# Fitting a nanobody to a STAS domain

Exposed leucines and valines lay beside charged and polar side chains at this largely helical site, so a binder had to cover hydrocarbon without leaving buried polar groups unpaired. The target was a STAS domain-containing protein from Gammaproteobacteria, and the binder was a nanobody. Nothing was tested at the bench; all structures and effects on binding were a model's predictions.

Target sequence: MSLLLEREDATLEVVDGNVLTIRGEADFDSAGPLAQAGRHWLADQPENAKVSFDLTGVQIPSSAVLSVLLVWVRSVQRHSLSLQRVALSSALKRLMDITELAPLLPAVETTCVEPMQTPR

Starting nanobody: EVQLVESGGRLVRTGGSLRLSCAASGFTGDILVYGWFRQAPGKEREVVAAIYAETGNSWHADFVKGRFTISRDNAKNTVYLQMNSLKPEDTAVYYCAALELSESEDYVSVSLYWGQGTQVTVSS

Predicted structure:
């Protein structure tokens, strides 16, 4: 387990050597640093490395956390990594659905801990 | 200013083919994903296909697999939808979408842009 960023309201850690994990708040003030720290870690991974994202610890979803997720997705694409799983809280999944971002990211297999089905 | 301009929608017969185009301009950040959506009268807008601009990796909805193909030409900032084996159920307004991602040391933002739509009508 490696701590990549520690802020008063949020942390970024690597769990199990390959799970980029946010806990706490990814608000407007923390989104840039969180995005950057994760992007730097992803850029250091070898080609075809298997990585996953865990955002289930984000307590209050916002457009800021969606932007962080998208920066990391771009980094996965740029560095030819293998994104295995993206775990989202139910509230964050709902926000992605409302903003119509989910249909544009079909290569990312999102998993919601509580509701796995979303009515459409 | 950001603009997405679709073209190519028209009336075609069942079984016919059609190619839609969408020219993108005015972006200051990176385009992460282009998408094609469609909306039939009285129905919700639904995704048809999407493509990562940088890599060309793409995805197609199950209801169009084998019939429609998304592609892009980064030199022209243009995304295409090749539509084959058209059915009356494909009648809809087709919209181009682009997801712009901007990042600096101090901020990160995402913006989703839509074109005006182009009408595709498939007759029996």

Residues are numbered sequentially along each chain, not by an antibody scheme. Each round mutated the incumbent, the best design so far.

## Round 1: L101F and V108A

Versus the starting design, L101F with V108A was predicted to bind worse. In the binder's third recognition loop, CDR3, Phe101 kept leucine's contacts with target Leu70, Val71 and Arg74. Ala108 lost valine's contact with target Ala31 and only grazed Ser67 and Val71. That thinner packing may have been costly, but the mutations were not separated.

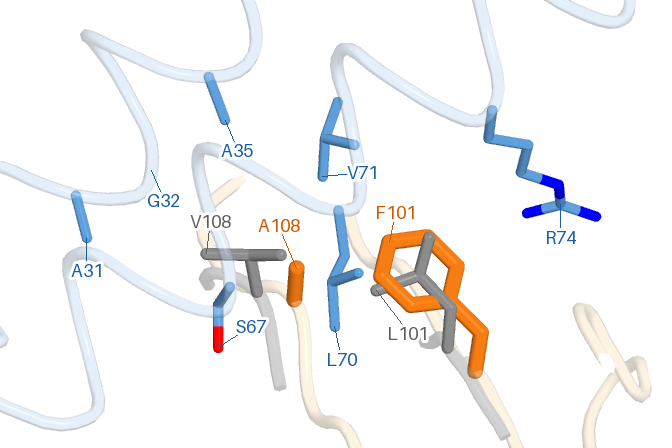
L101F and V108A are shown near target Ser67, Leu70, Val71 and Arg74, with old side chains gray, new ones orange and target residues blue. In every panel, a dashed line is a polar contact in that particular model; a bond that most other predictions lack is treated as absent in the text.

## Round 2: V33I and D106G

After V33I and D106G, modelled binding moved upward. In CDR1, isoleucine's extra carbon extended the contact from target Leu104 to Leu105. In CDR3, Gly106 brushed target Gly32, where aspartate had lacked a steady partner. Fuller hydrophobic contact was a plausible cause, though this round could not apportion credit. Both mutations were carried forward.

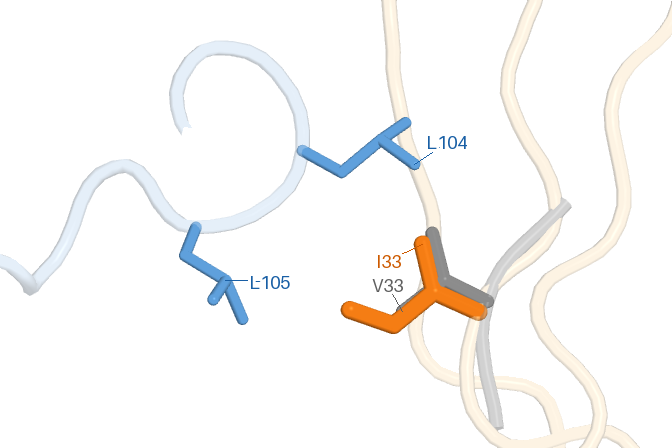
V33I is shown beside target Leu104 and Leu105.

## Round 3: E54N

For E54N, predicted binding was lower. Glu54 in CDR2 had lain against target Arg78 and formed a salt bridge with it. The shorter, neutral asparagine scarcely reached that arginine, suggesting that charge and reach mattered more than a new contact between binder Tyr107 and target Phe28.

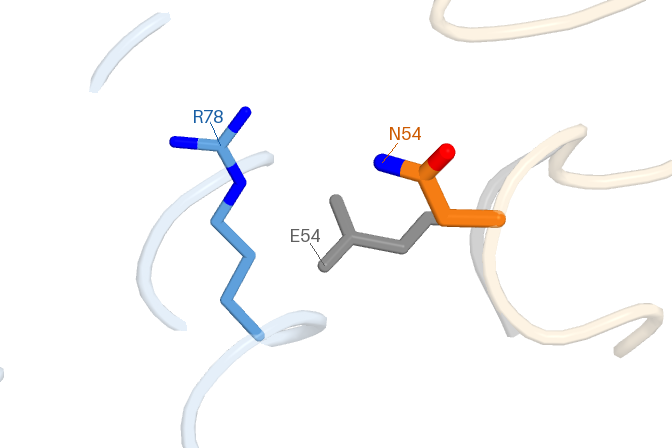
E54N is shown beside target Arg78.

## Round 4: G35L and W59V

Modelling G35L with W59V suggested far poorer binding. The broad ring of CDR2 Trp59 had covered target Pro103, Leu104 and Pro106, whereas valine only skimmed target Ala107. In CDR1, Leu35 lost glycine's faint contact with target Leu104, which also parted from binder Phe37. Uncovering this nonpolar patch probably hurt, although either mutation could have contributed.

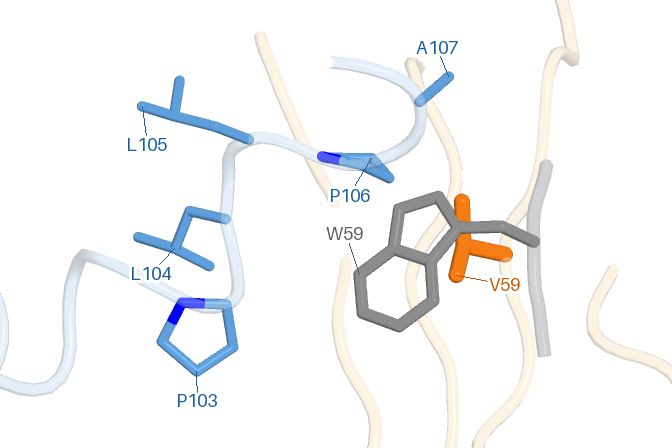
W59V is shown with target Pro103 through Ala107.

## Round 5: E103D

Variant E103D showed essentially no change in computed affinity. Though a carbon shorter, aspartate at this CDR3 position preserved the salt bridges to target Arg39 and Arg74 and the contact with Val71. Charge apparently counted for more than length. The incumbent kept Glu103.

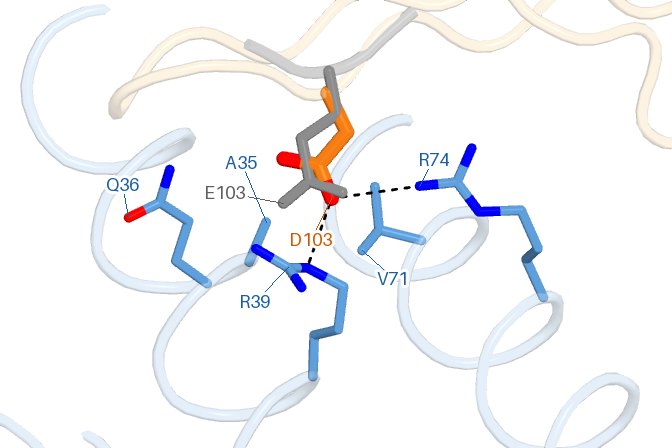
E103D is shown near target Arg39, Val71 and Arg74.

## Round 6: N57Q

Applied to the incumbent, N57Q was predicted to disfavor binding. Either amide at this CDR2 position hydrogen-bonded to target Gln77, so the contacts did not explain the loss.

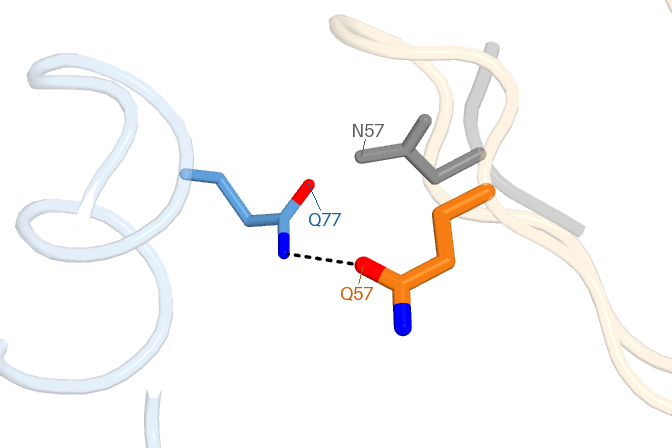
N57Q is shown beside target Gln77.

## Round 7: T55V and L99Y

Against the incumbent, T55V with L99Y was expected to bind far worse. In CDR2, valine still touched target Gln77 but lacked the hydroxyl for threonine's hydrogen bond. In CDR3, Tyr99 kept contact with target Leu101, exchanged Leu70 for Leu104, and hydrogen-bonded to the backbone of target Thr99 and Glu100. Binder Trp59 and Leu112 also lost packing. The missing hydroxyl, the bulky tyrosine or both may have been responsible.

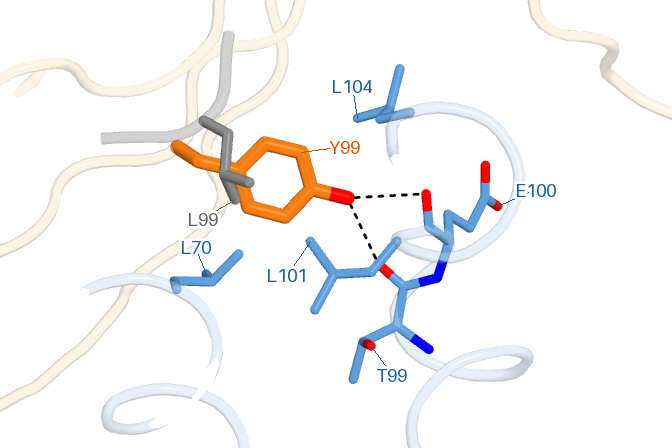
L99Y is shown among target Leu70, Thr99, Glu100, Leu101 and Leu104.

## Round 8: L101Y

Per the model, binding moved downward after L101Y. The CDR3 tyrosine stayed against target Val71 and Arg74 but left Leu70, and binder Asp30 lost its salt bridge to target Arg78. Leucine seemed to fit this helix better than an aromatic ring, consistent with round 1.

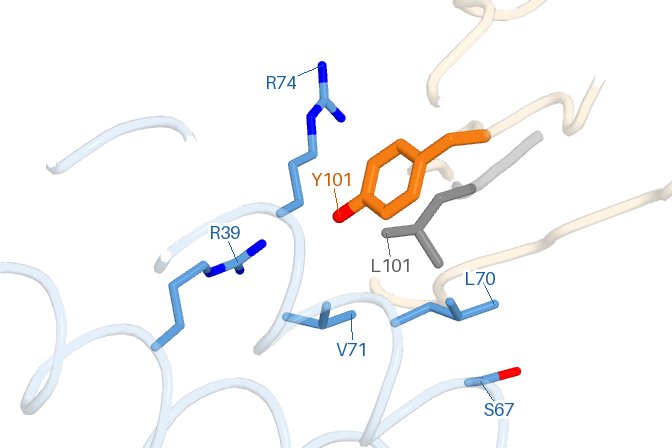
L101Y is shown near target Leu70, Val71 and Arg74.

## Round 9: Y52A and G106E

For Y52A with G106E, predicted binding was far lower. CDR2 Tyr52 had rested on target Val73 and Gln77, and CDR3 Gly106 had grazed target Gly32. The variant could not be placed reliably, so its contacts were unknown, and blaming the missing ring remained conjecture.

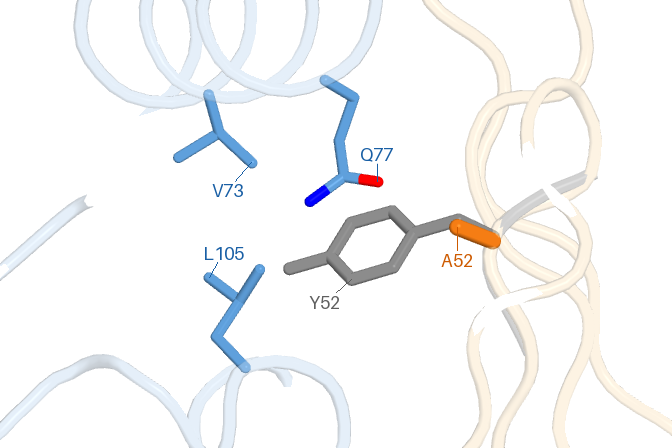
Y52A is overlaid on the incumbent's pose near target Val73, Gln77 and Leu105.

## Round 10: S109F

Modelling S109F suggested unchanged binding. CDR3 Ser109 had only brushed target Ser67, and phenylalanine found no lasting partner, so its hydrophobic surface apparently went unused. Serine stayed.

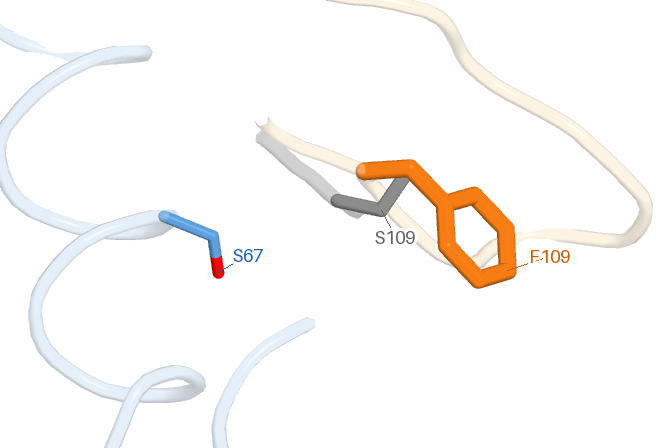
S109F is shown near target Ser67.

## Round 11: G35R and L112T

The variant with G35R and L112T showed no clear change in predicted affinity. CDR1 Arg35 replaced glycine's slight contact with target Leu104 by hydrogen bonds to the backbone of target Thr99 and Glu100. CDR3 Thr112 gave up leucine's packing against target Glu100 and Leu101, and several binder aromatics shifted contacts. Gains and losses may have cancelled, and neither mutation was kept.

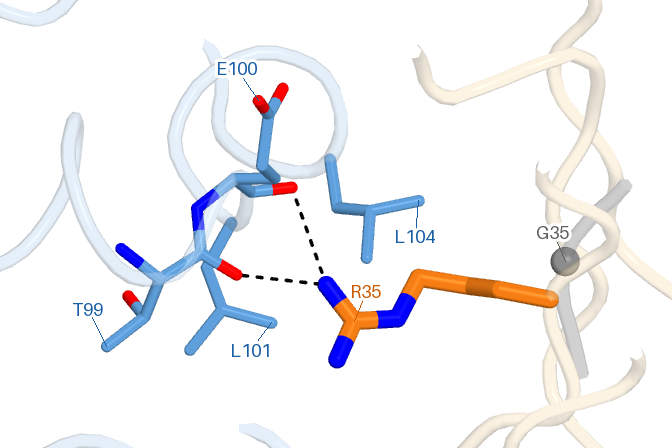
G35R is shown near target Thr99, Glu100 and Leu104.

## Round 12: T55Q

In the model, T55Q disfavored binding. The longer CDR2 side chain still met target Gln77, hydrogen-bonding to its backbone. However, binder Glu54 lost its salt bridge to target Arg78, and binder Trp59 left target Pro103 and Leu104. Accommodating glutamine seemed to disturb the rest of the loop.

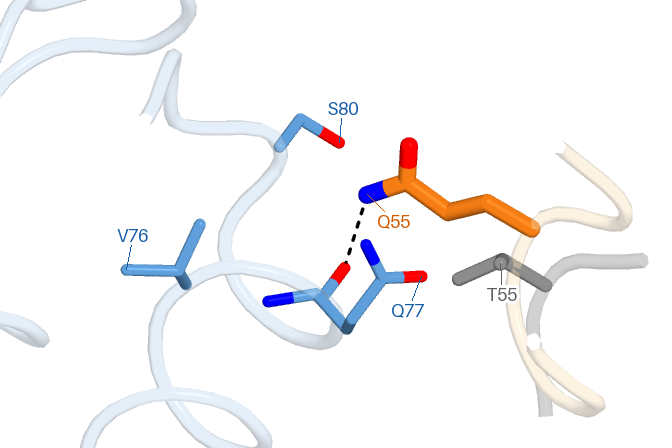
T55Q is shown beside target Val76, Gln77 and Ser80.

## Round 13: L99V

Versus the incumbent, L99V was predicted to bind better. The smaller CDR3 residue kept contact with target Leu101 and gave up target Leu70, so contacts alone did not explain the gain. A compact, beta-branched side chain may have suited the base of the loop. Val99 was carried forward.

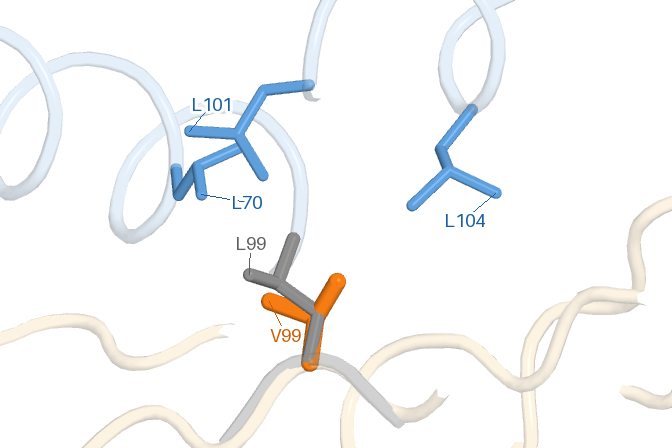
L99V is shown near target Leu70, Leu101 and Leu104.

## Round 14: N57S

After N57S, computed binding fell. Serine in CDR2 hardly reached target Gln77 and lost asparagine's hydrogen bond. Since the longer glutamine had also fared worse, asparagine appeared to offer the best-matched geometry of the three.

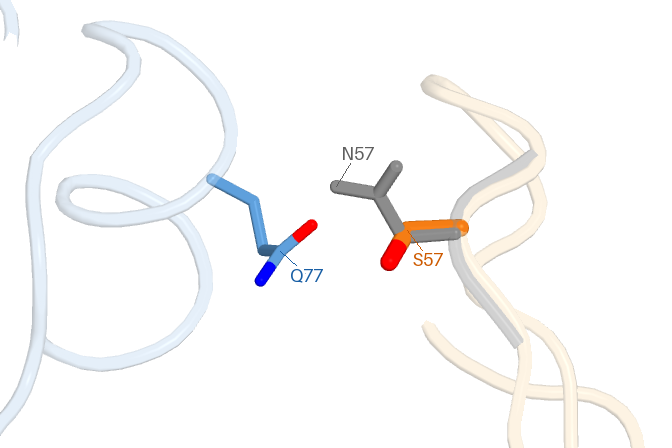
N57S is shown beside target Gln77.

## Round 15: V110F

For V110F, predicted binding was higher. Phenylalanine in CDR3 retained valine's contacts with target Leu66, Ser67 and Leu70, along with the hydrogen bond from its own backbone to Ser67. It also reached target Ser63 and Leu101, plausibly burying more surface. This variant became the incumbent.

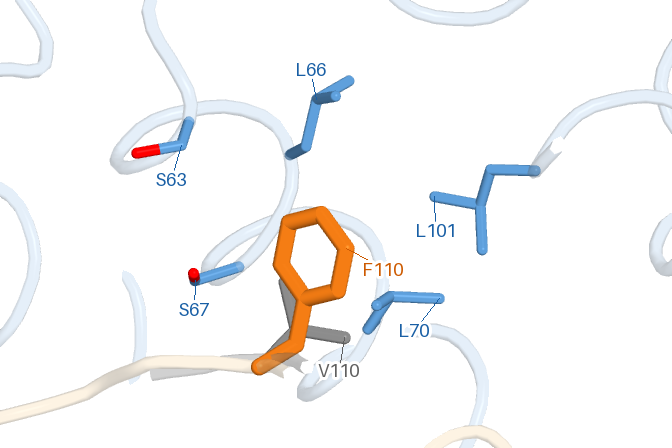
V110F is shown among target Ser63, Leu66, Ser67, Leu70 and Leu101.

## Round 16: F110S

Modelling F110S suggested about the same binding. Serine surrendered the ring's wider packing but stayed against target Ser67, keeping the backbone hydrogen bond and adding one through its side chain. A polar contact apparently compensated, so bulk was not the only solution at this CDR3 position. The incumbent kept Phe110.

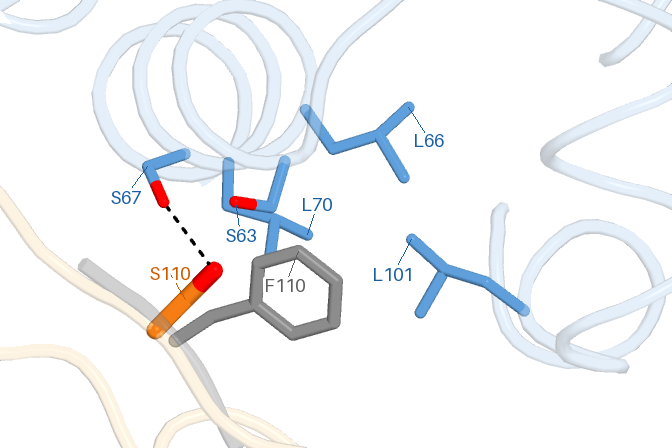
F110S is shown among target Ser63, Leu66, Ser67, Leu70 and Leu101.

## Round 17: S109Q

Variant S109Q brought no appreciable change in computed affinity. Like serine, glutamine merely skimmed target Ser67, again suggesting that this CDR3 side chain contributed little. It was not adopted.

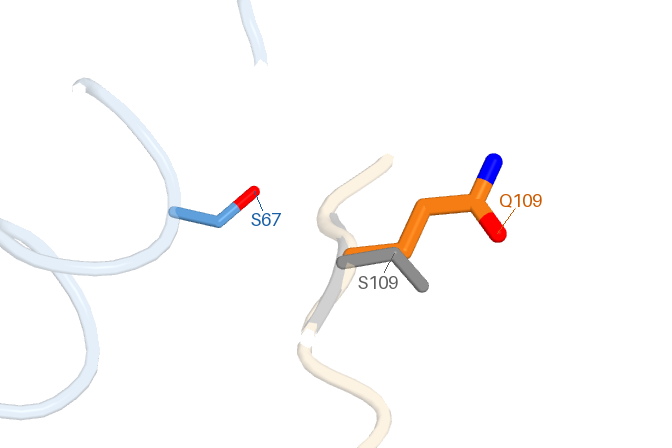
S109Q is shown near target Ser67.

## Round 18: G106D

Applied to the incumbent, G106D was predicted to be neutral for binding. The restored CDR3 aspartate grazed target Phe28 and Gly32, much as glycine had grazed Gly32. This reversion pointed to V33I as the likely source of the gain in round 2, although the background had since changed. Glycine stayed.

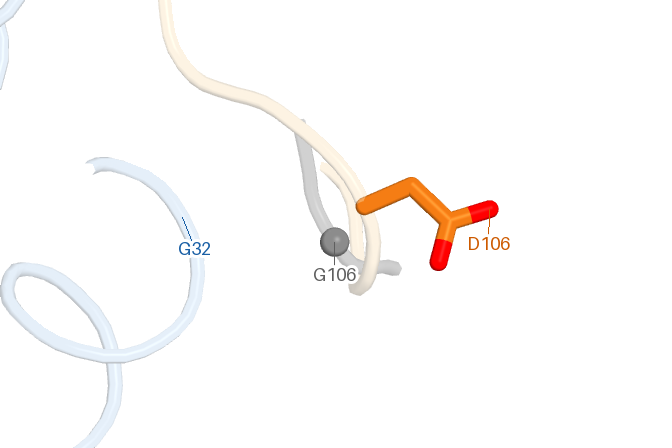
G106D is shown near target Gly32.

## V33I, L99V, D106G and V110F together

The best design was the incumbent from round 15. Its predicted binding was far better than that of the start, and its interface was modelled with confidence.

Final nanobody: EVQLVESGGRLVRTGGSLRLSCAASGFTGDILIYGWFRQAPGKEREVVAAIYAETGNSWHADFVKGRFTISRDNAKNTVYLQMNSLKPEDTAVYYCAAVELSESEGYVSFSLYWGQGTQVTVSS

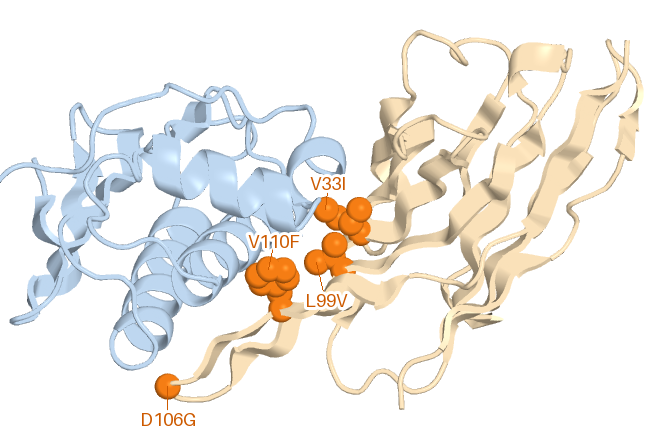
The final complex is shown with the target pale blue, the binder pale orange and side chains that differ from the start as orange spheres.

## What this target wanted

The predictions favored nonpolar cover for the target's hydrophobic patches. Binder Ile33, Phe37, Val47, Ala50 and Trp59 covered the region of target Pro103, Leu104 and Pro106. Binder Leu32, Leu101 and Val108 lay around target Leu70 and Val71, with binder Tyr52 against target Val73. Binder position 99 preferred valine to leucine, while 110 accepted either a broad phenylalanine or a hydrogen-bonding serine.

Around this packing, the favored design paired charges and polar groups. Binder Asp30, Glu54 and either acid at 103 faced the target's cluster of Arg39, Arg74 and Arg78, and binder Arg45 met target Glu100. Binder Thr55 and Asn57 hydrogen-bonded to target Gln77.

Binder position 109 tolerated varied side chains, and 106 took glycine or aspartate. The predictions argued against replacing the binder's Glu54 with a short neutral residue, resizing Thr55 or Asn57, or placing an aromatic ring at 101. Shrinking binder Tyr52 or Trp59 and putting tyrosine at 99 also looked risky, although each of those large predicted losses involved a second mutation.